Substitutions in a nanobody against a Psychrobacillus soli transcriptional repressor

The target was a transcriptional repressor from Psychrobacillus soli, or possibly one domain of it: MSMMLQDRMNEISQVVIKKGYKMTVQRKITVQIFLEHPNGHLSSKEVYFLAKVKYPDVGIATIYRNLDLLTKIHIIEKTNFGNRLSFFDLCNEK

The starting nanobody, numbered sequentially along its chain, was: DVQLVESGGGLVQPGGSLRLSCAASESIFRNSDMAWYRQGPGEQRELVAVILRDGKNSYADSVKGRFTISRDNAKNMVYLLMSNLRPEDTAVYYCNRISREPWGQGTQVTVSS

Folding the sequences together gives this model.
């Protein structure tokens, strides 16, 4: 991960901590995936398959809970389409 | 025009092998992690395997040990080597970058005795 991405990860980690949550390894991996795919709308399964590359033992339920949490605290944004698909993107607002 | 072309599908007996190919336009392939998806009759499209631009990969549990994903970055190609095929692998197979649109037409794989 580049130094610029590491600085962004540190900023996001501080937001998570200030909101009262721990920055677990799996949560950090989830954020890293979005930092490495800034232009892509990622489905929850795509995040899971990408996370398995970095942490083979990660469970899909853990990824779903992390996506829900990161959406709740506005690190990522969830977009629902009418054809059953939800996609997630890193929020750019500060 | 953005293009994905899947090929290499066909009719094969259980236990057989096929090698799928995906030719992607440079605009799709450039700096993209790629994946194979499949859709069986009446089913939702599901992820089969992903491959990062550095070659690291992961697989669905149902195909692990039987399928191998690979990529050739110089030719903008992705491959899926399928071994020990089973009837439940019958599907249309699609390749794409991890993001969404567009989709190609897919290539049909039918595993039947």
């Amino acid at each position: 991960m580049s130094m610029m991405l590491q600085d962004r990860m540190n900023e996001i980690s501080q937001v998570v901590i200030k909101k009262g949550y721990k920055m677990t390894v799996q949560r950090k991996i989830t954020v890293q995936i979005f930092l490495e795919h800034p232009n892509g709308h990622l489905s929850s399964k795509e995040v899971y398959f990408l996370a398995k590359v970095k942490y083979p033992d990660v469970g899909i339920a853990t990824i779903y809970r992390n996506l829900d949490l990161l959406t709740k605290i506005h690190i990522i944004e969830k977009t629902n389409f009418g054809n059953r698909l939800s996609f997630f993107d890193l929020c750019n607002e500060k | 025009d953005v293009q994905l072309v899947e090929s290499g599908g066909g009719l094969v007996q259980p236990g057989g092998s096929l090698r799928l190919s995906c030719a992607a336009s440079e605009s799709i392939f450039r700096n993209s992690d790629m994946a194979w998806y499949r859709q069986g009759p009446g089913e939702q499209r599901e992820l089969v395997a992903v491959i990062l631009r550095d070659g690291k990969n992961s697989y669905a549990d149902s195909v692990k040990g039987r399928f191998t994903i690979s990529r050739d970055n110089a030719k903008n190609m992705v491959y899926l080597l399928m071994s020990n095929l089973r009837p439940e692998d019958t599907a249309v197979y699609y390749c794409n970058r991890i993001s969404r649109e567009p989709w190609g037409q897919g290539t049909q794989v039918t595993v039947s005795s």

All structures and binding outcomes here were predicted by computation, and none has experimental support.

The first mutant was D33→S/L52→I/S58→W. The nanobody's D33, in CDR1, had hydrogen-bonded to target H37. In CDR2, L52 had rested on target V53, while S58 had hydrogen-bonded to the backbone of target F49 and touched K52. The predicted outcome was a large loss of affinity. No reliable binding pose emerged, and no single substitution could be blamed.

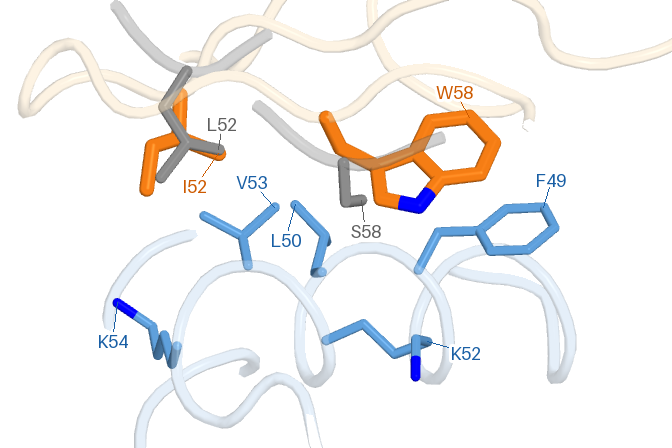
S58→W and L52→I near target F49, K52 and V53, with old side chains in gray, new ones in orange and target residues in blue. Only one of the repeated predictions is pictured each time, with dashes for its possible hydrogen bonds; a bond that most other predictions lack is treated as absent in the text.

I98→P changed a CDR3 residue that had lain against target E46 and L50. Following this substitution, the target was predicted to be bound less well than by the starting design, and the pose was uncertain. Proline lacks an amide hydrogen and restricts the backbone, so it may have distorted the base of the loop.

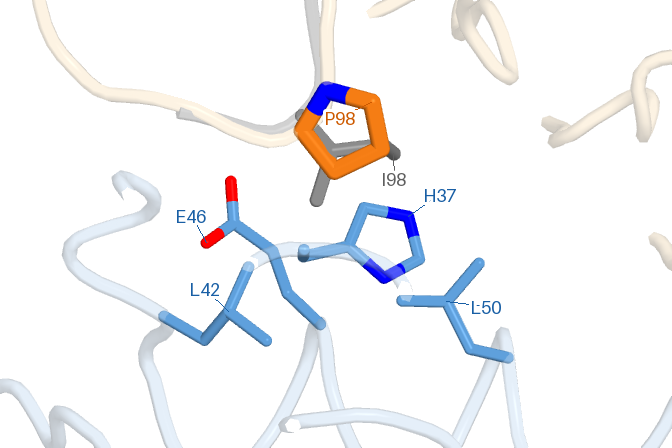
I98→P with target H37, L42, E46 and L50.

S58→Q lengthened the residue that had hydrogen-bonded to the target's F49 backbone. With it in the sequence, predicted affinity was lower. Glutamine touched target F49, K52 and V53, but serine's hydrogen bond was gone, as was one from the backbone of nanobody Y59 to target K52. The flexible amide apparently offered too little in exchange.

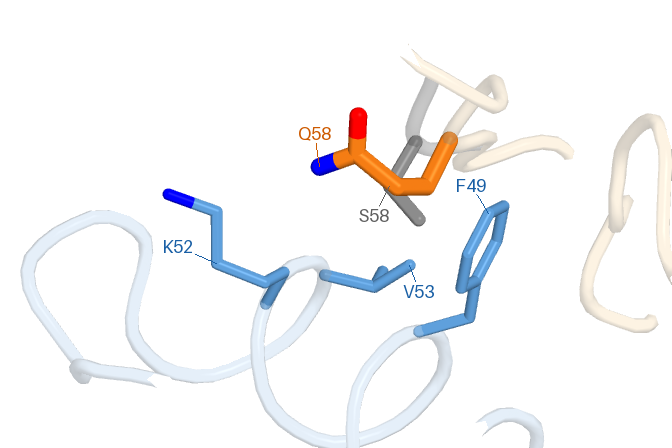
S58→Q beside target F49, K52 and V53.

D33→N/S58→N/E101→G put amides at the contacts with target H37 and F49, and removed a CDR3 glutamate that had no consistent partner. This mutant's computed binding was much weaker than that of the starting design. It could not be placed reliably, which left the cause open.

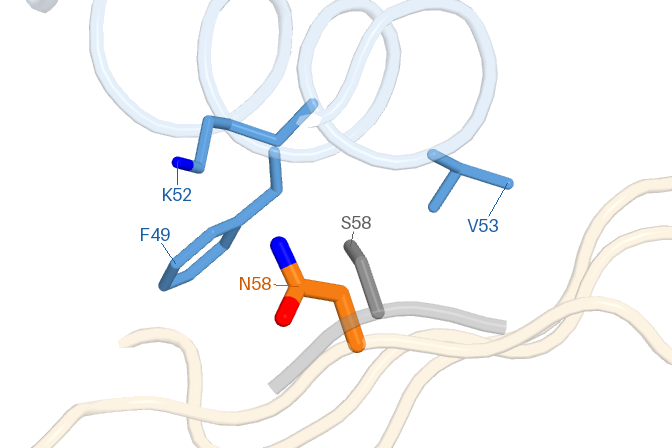
S58→N with target F49, K52 and V53.

V50→L/Y59→Q/R100→K altered a CDR2 valine lying on target F49, the tyrosine whose backbone bonded to target K52, and a CDR3 arginine without lasting contacts. Together they were predicted to destabilize the complex. Yet the leucine reached target L50 as well as F49, Q59 kept the backbone bond, K100 grazed target H41, and nanobody D61 gained a salt bridge to target K52. These contacts did not explain the loss.

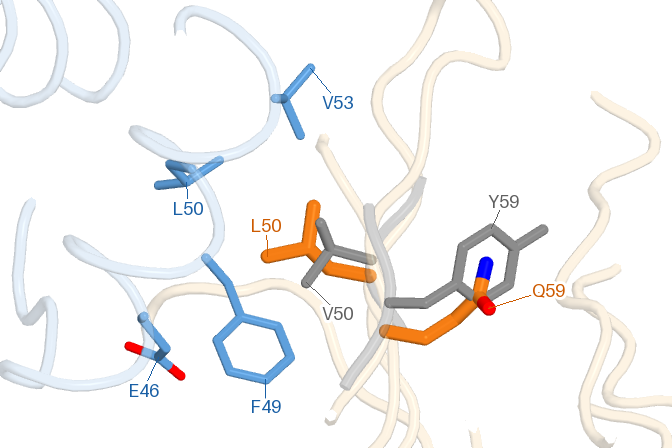
V50→L and Y59→Q near target E46, F49, L50 and V53.

L52→Y placed an aromatic ring where leucine had met target V53. Once it was introduced, the nanobody became a weaker binder in the prediction. Tyrosine hydrogen-bonded to the backbone of target L50 and touched L50, V53 and K54, but the pose shifted. The ring was probably too large for the original arrangement.

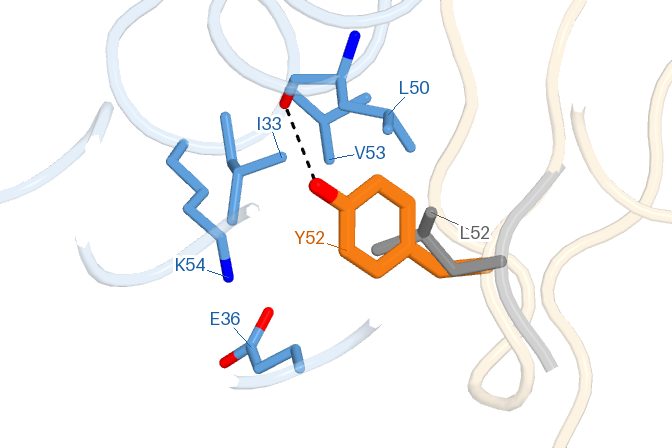
L52→Y with target L50, V53 and K54.

S58→N, now alone, replaced the serine beside target F49 and K52. The prediction was a loss of affinity. Asparagine kept the bond to the F49 backbone and touched F49 and V53, but nanobody Y59 lost its bond to target K52 and nanobody A60 came away from F49. Keeping one hydrogen bond seemed insufficient when the neighboring contacts gave way.

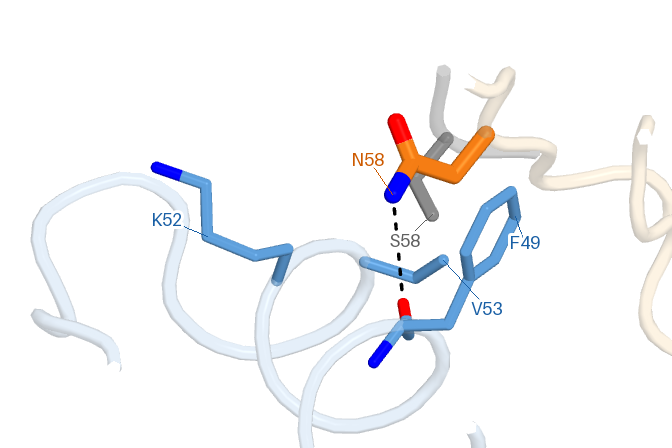
S58→N beside target F49, K52 and V53.

N57→F/S58→D/R100→H changed an asparagine that had only brushed target V53, the serine bonded to target F49, and the unengaged CDR3 arginine. Afterward, the target was expected to be bound far less well, and no dependable pose was found. A carboxylate would pair poorly with a backbone carbonyl, but the aspartate's effect was not isolated.

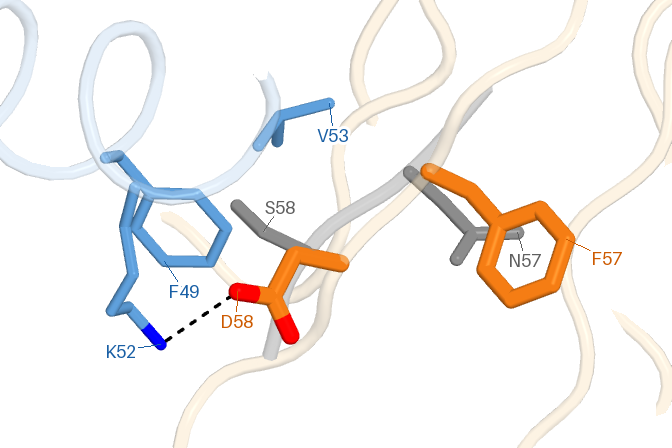
S58→D and N57→F near target F49, K52 and V53.

D33→N alone removed the charge from the partner of target H37 while preserving its shape. With this substitution in place, computed affinity was far lower and the pose was unresolved. Histidine may have needed the carboxylate as a strong hydrogen-bond acceptor. This substitution could by itself have accounted for the earlier result with D33→N/S58→N/E101→G.

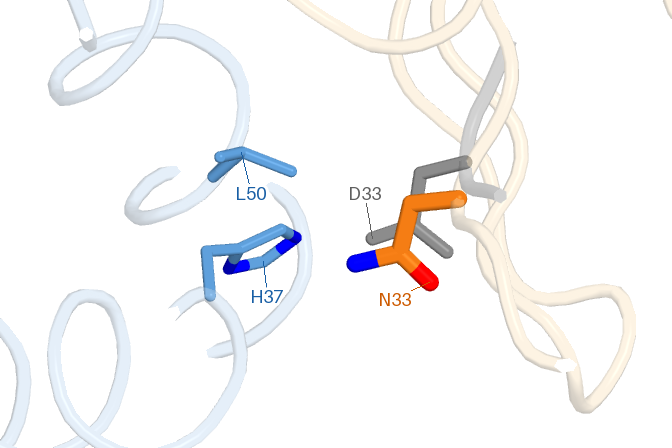
D33→N with target H37 and L50.

S58→W alone put the largest side chain in place of the serine at target F49 and K52. Its predicted binding was far weaker than that of the starting design, with no trustworthy pose. The double ring may have been too broad for this site, and may have contributed to the first mutant's loss.

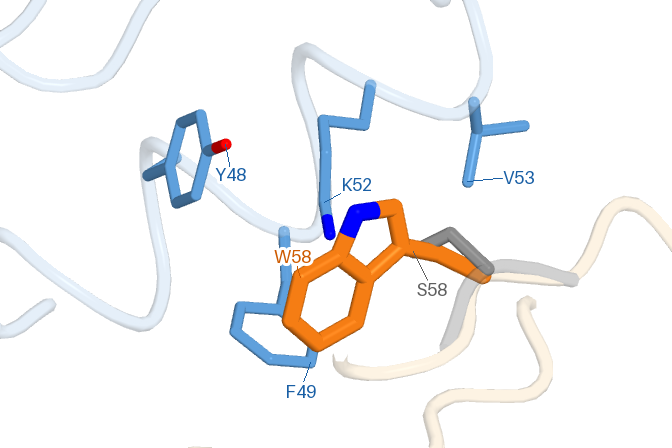
S58→W laid onto the earlier design's pose, with target Y48, F49, K52 and V53.

D33→W/I98→L/S99→R replaced the partner of target H37, the isoleucine against target E46 and L50, and a CDR3 serine that had skimmed target H41 and E46. The combination was predicted to destabilize the complex severely and gave no settled pose. Losing the aspartate was a plausible cause, given D33→N, though the CDR3 substitutions could also have mattered.

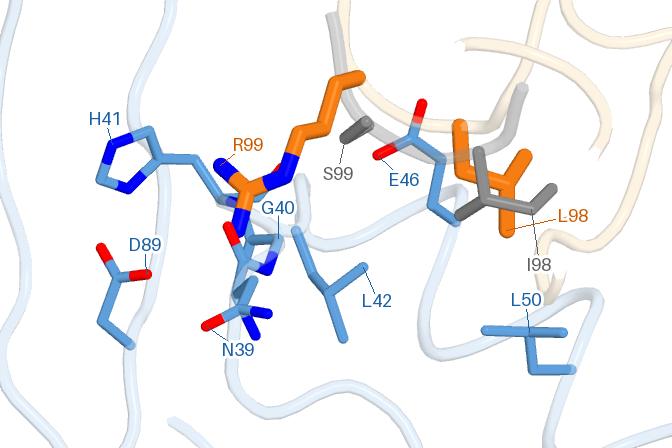
S99→R and I98→L laid onto the earlier design's pose, near target H41, L42, E46 and L50.

Y59→E/I98→V changed the residue bonded through its backbone to target K52 and shortened the one against target E46 and L50. The modelled nanobody became a weaker binder. Valine kept both contacts and nanobody D61 formed a salt bridge with target K52, but E59 merely grazed target F49, and the hydrogen bonds from positions 58 and 59 disappeared. That pointed tentatively to the glutamate.

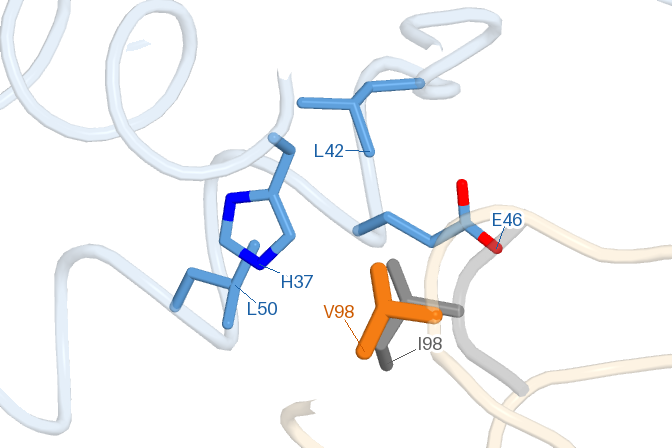
I98→V with target H37, L42, E46 and L50.

Y59→R/S99→G again replaced the tyrosine bonded to target K52, along with the serine lightly touching target H41 and E46. The predicted outcome was a gain of affinity, and this became the best design so far. R59 kept the backbone bond, G99 made a new backbone hydrogen bond to target E46, and nanobody D61 paired with target K52. That salt bridge had also appeared in losing mutants, so the new bond, perhaps allowed by glycine's flexibility, was the likelier explanation, although neither substitution was tested alone.

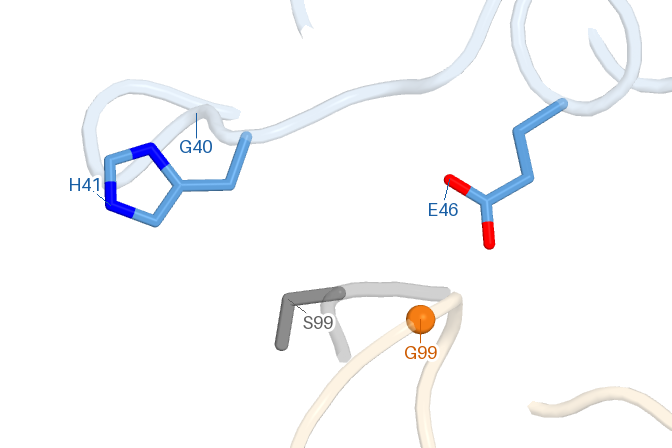
S99→G with target G40, H41 and E46.

L52→V, added to that design, shortened the side chain on target V53. Following it, the target was predicted to be bound better than by the best design so far, and the valine was kept. It still touched V53, while nanobody D33 gained contact with target L50 and nanobody L47 with target K45. The D61 salt bridge was lost. In contrast to tyrosine, the smaller residue may have let the surfaces settle closer together.

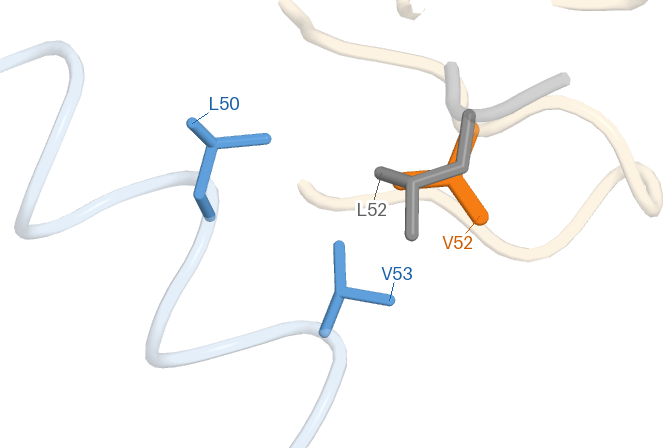
L52→V beside target L50 and V53.

S58→Y/I98→V/R100→G was then made on the design carrying R59, G99 and V52. Its S58 had bonded to target F49 and touched K52, I98 had leaned on target E46, and R100 had no steady partner. With all three in the sequence, predicted affinity was higher, making this the best design so far. Y58 lay against target F49 and K52, V98 stayed on E46, G100 remained free, and framework Q44 reached target L85. The hydrogen bonds from positions 58 and 59 were both lost, so they were not indispensable. A single ring may have repaid them with packing where the amides and tryptophan had not, but the background differed and no substitution could be credited alone.

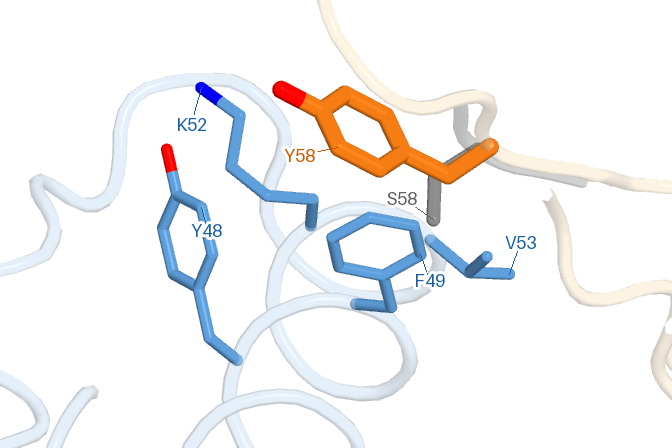
S58→Y with target Y48, F49, K52 and V53.

R59→M replaced an arginine that by now only brushed target F49. This mutant's predicted binding was about on par with that of the best design so far, and it was not carried forward. Methionine made the same faint contact, suggesting that the positive charge mattered little at this stage.

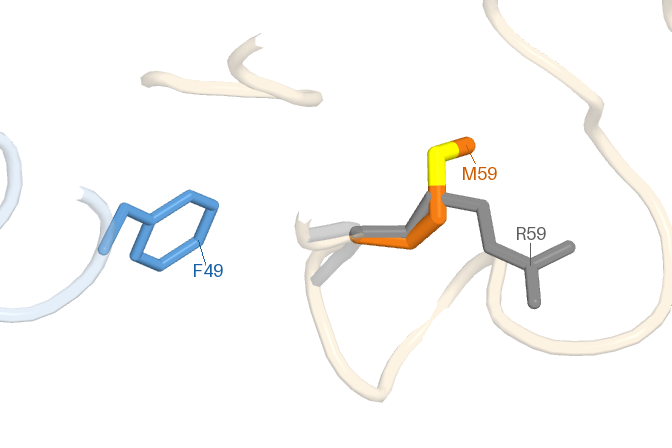
R59→M beside target F49.

The best design overall carried L52→V/S58→Y/Y59→R/I98→V/S99→G/R100→G. It was predicted to bind far better than the starting nanobody, with a confidently modelled interface, and its sequence was: DVQLVESGGGLVQPGGSLRLSCAASESIFRNSDMAWYRQGPGEQRELVAVIVRDGKNYRADSVKGRFTISRDNAKNMVYLLMSNLRPEDTAVYYCNRVGGEPWGQGTQVTVSS

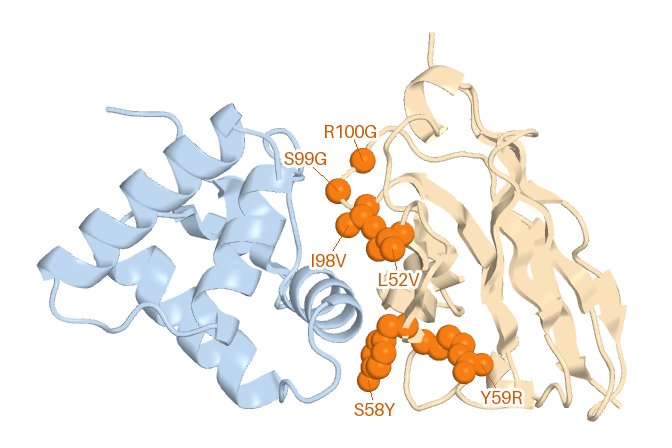
The final complex, with the target in pale blue, the nanobody in pale orange and side chains differing from the start as orange spheres.

The predictions favored a binder that covered the target's helical face from K45 to V53 with mostly nonpolar side chains. Target F49 was central, met by nanobody L47, V50, Y58 and A60, while nanobody V52 and K56 covered target V53. The polar anchors were nanobody D33, bonded to target H37, and framework Y37, bonded to target E46, although Y37 was never varied.

They favored aspartate at nanobody position 33, a compact aliphatic residue at 52, and serine or, in the final combination, tyrosine at 58. In CDR3, valine at 98 followed by glycines suited the best design, though only tested in combinations, and position 59 finally accepted arginine or methionine. They disfavored neutralizing D33, tyrosine at 52, amides or tryptophan at 58, and proline at 98. Extra hydrogen bonds or salt bridges alone were no reliable sign of better predicted binding.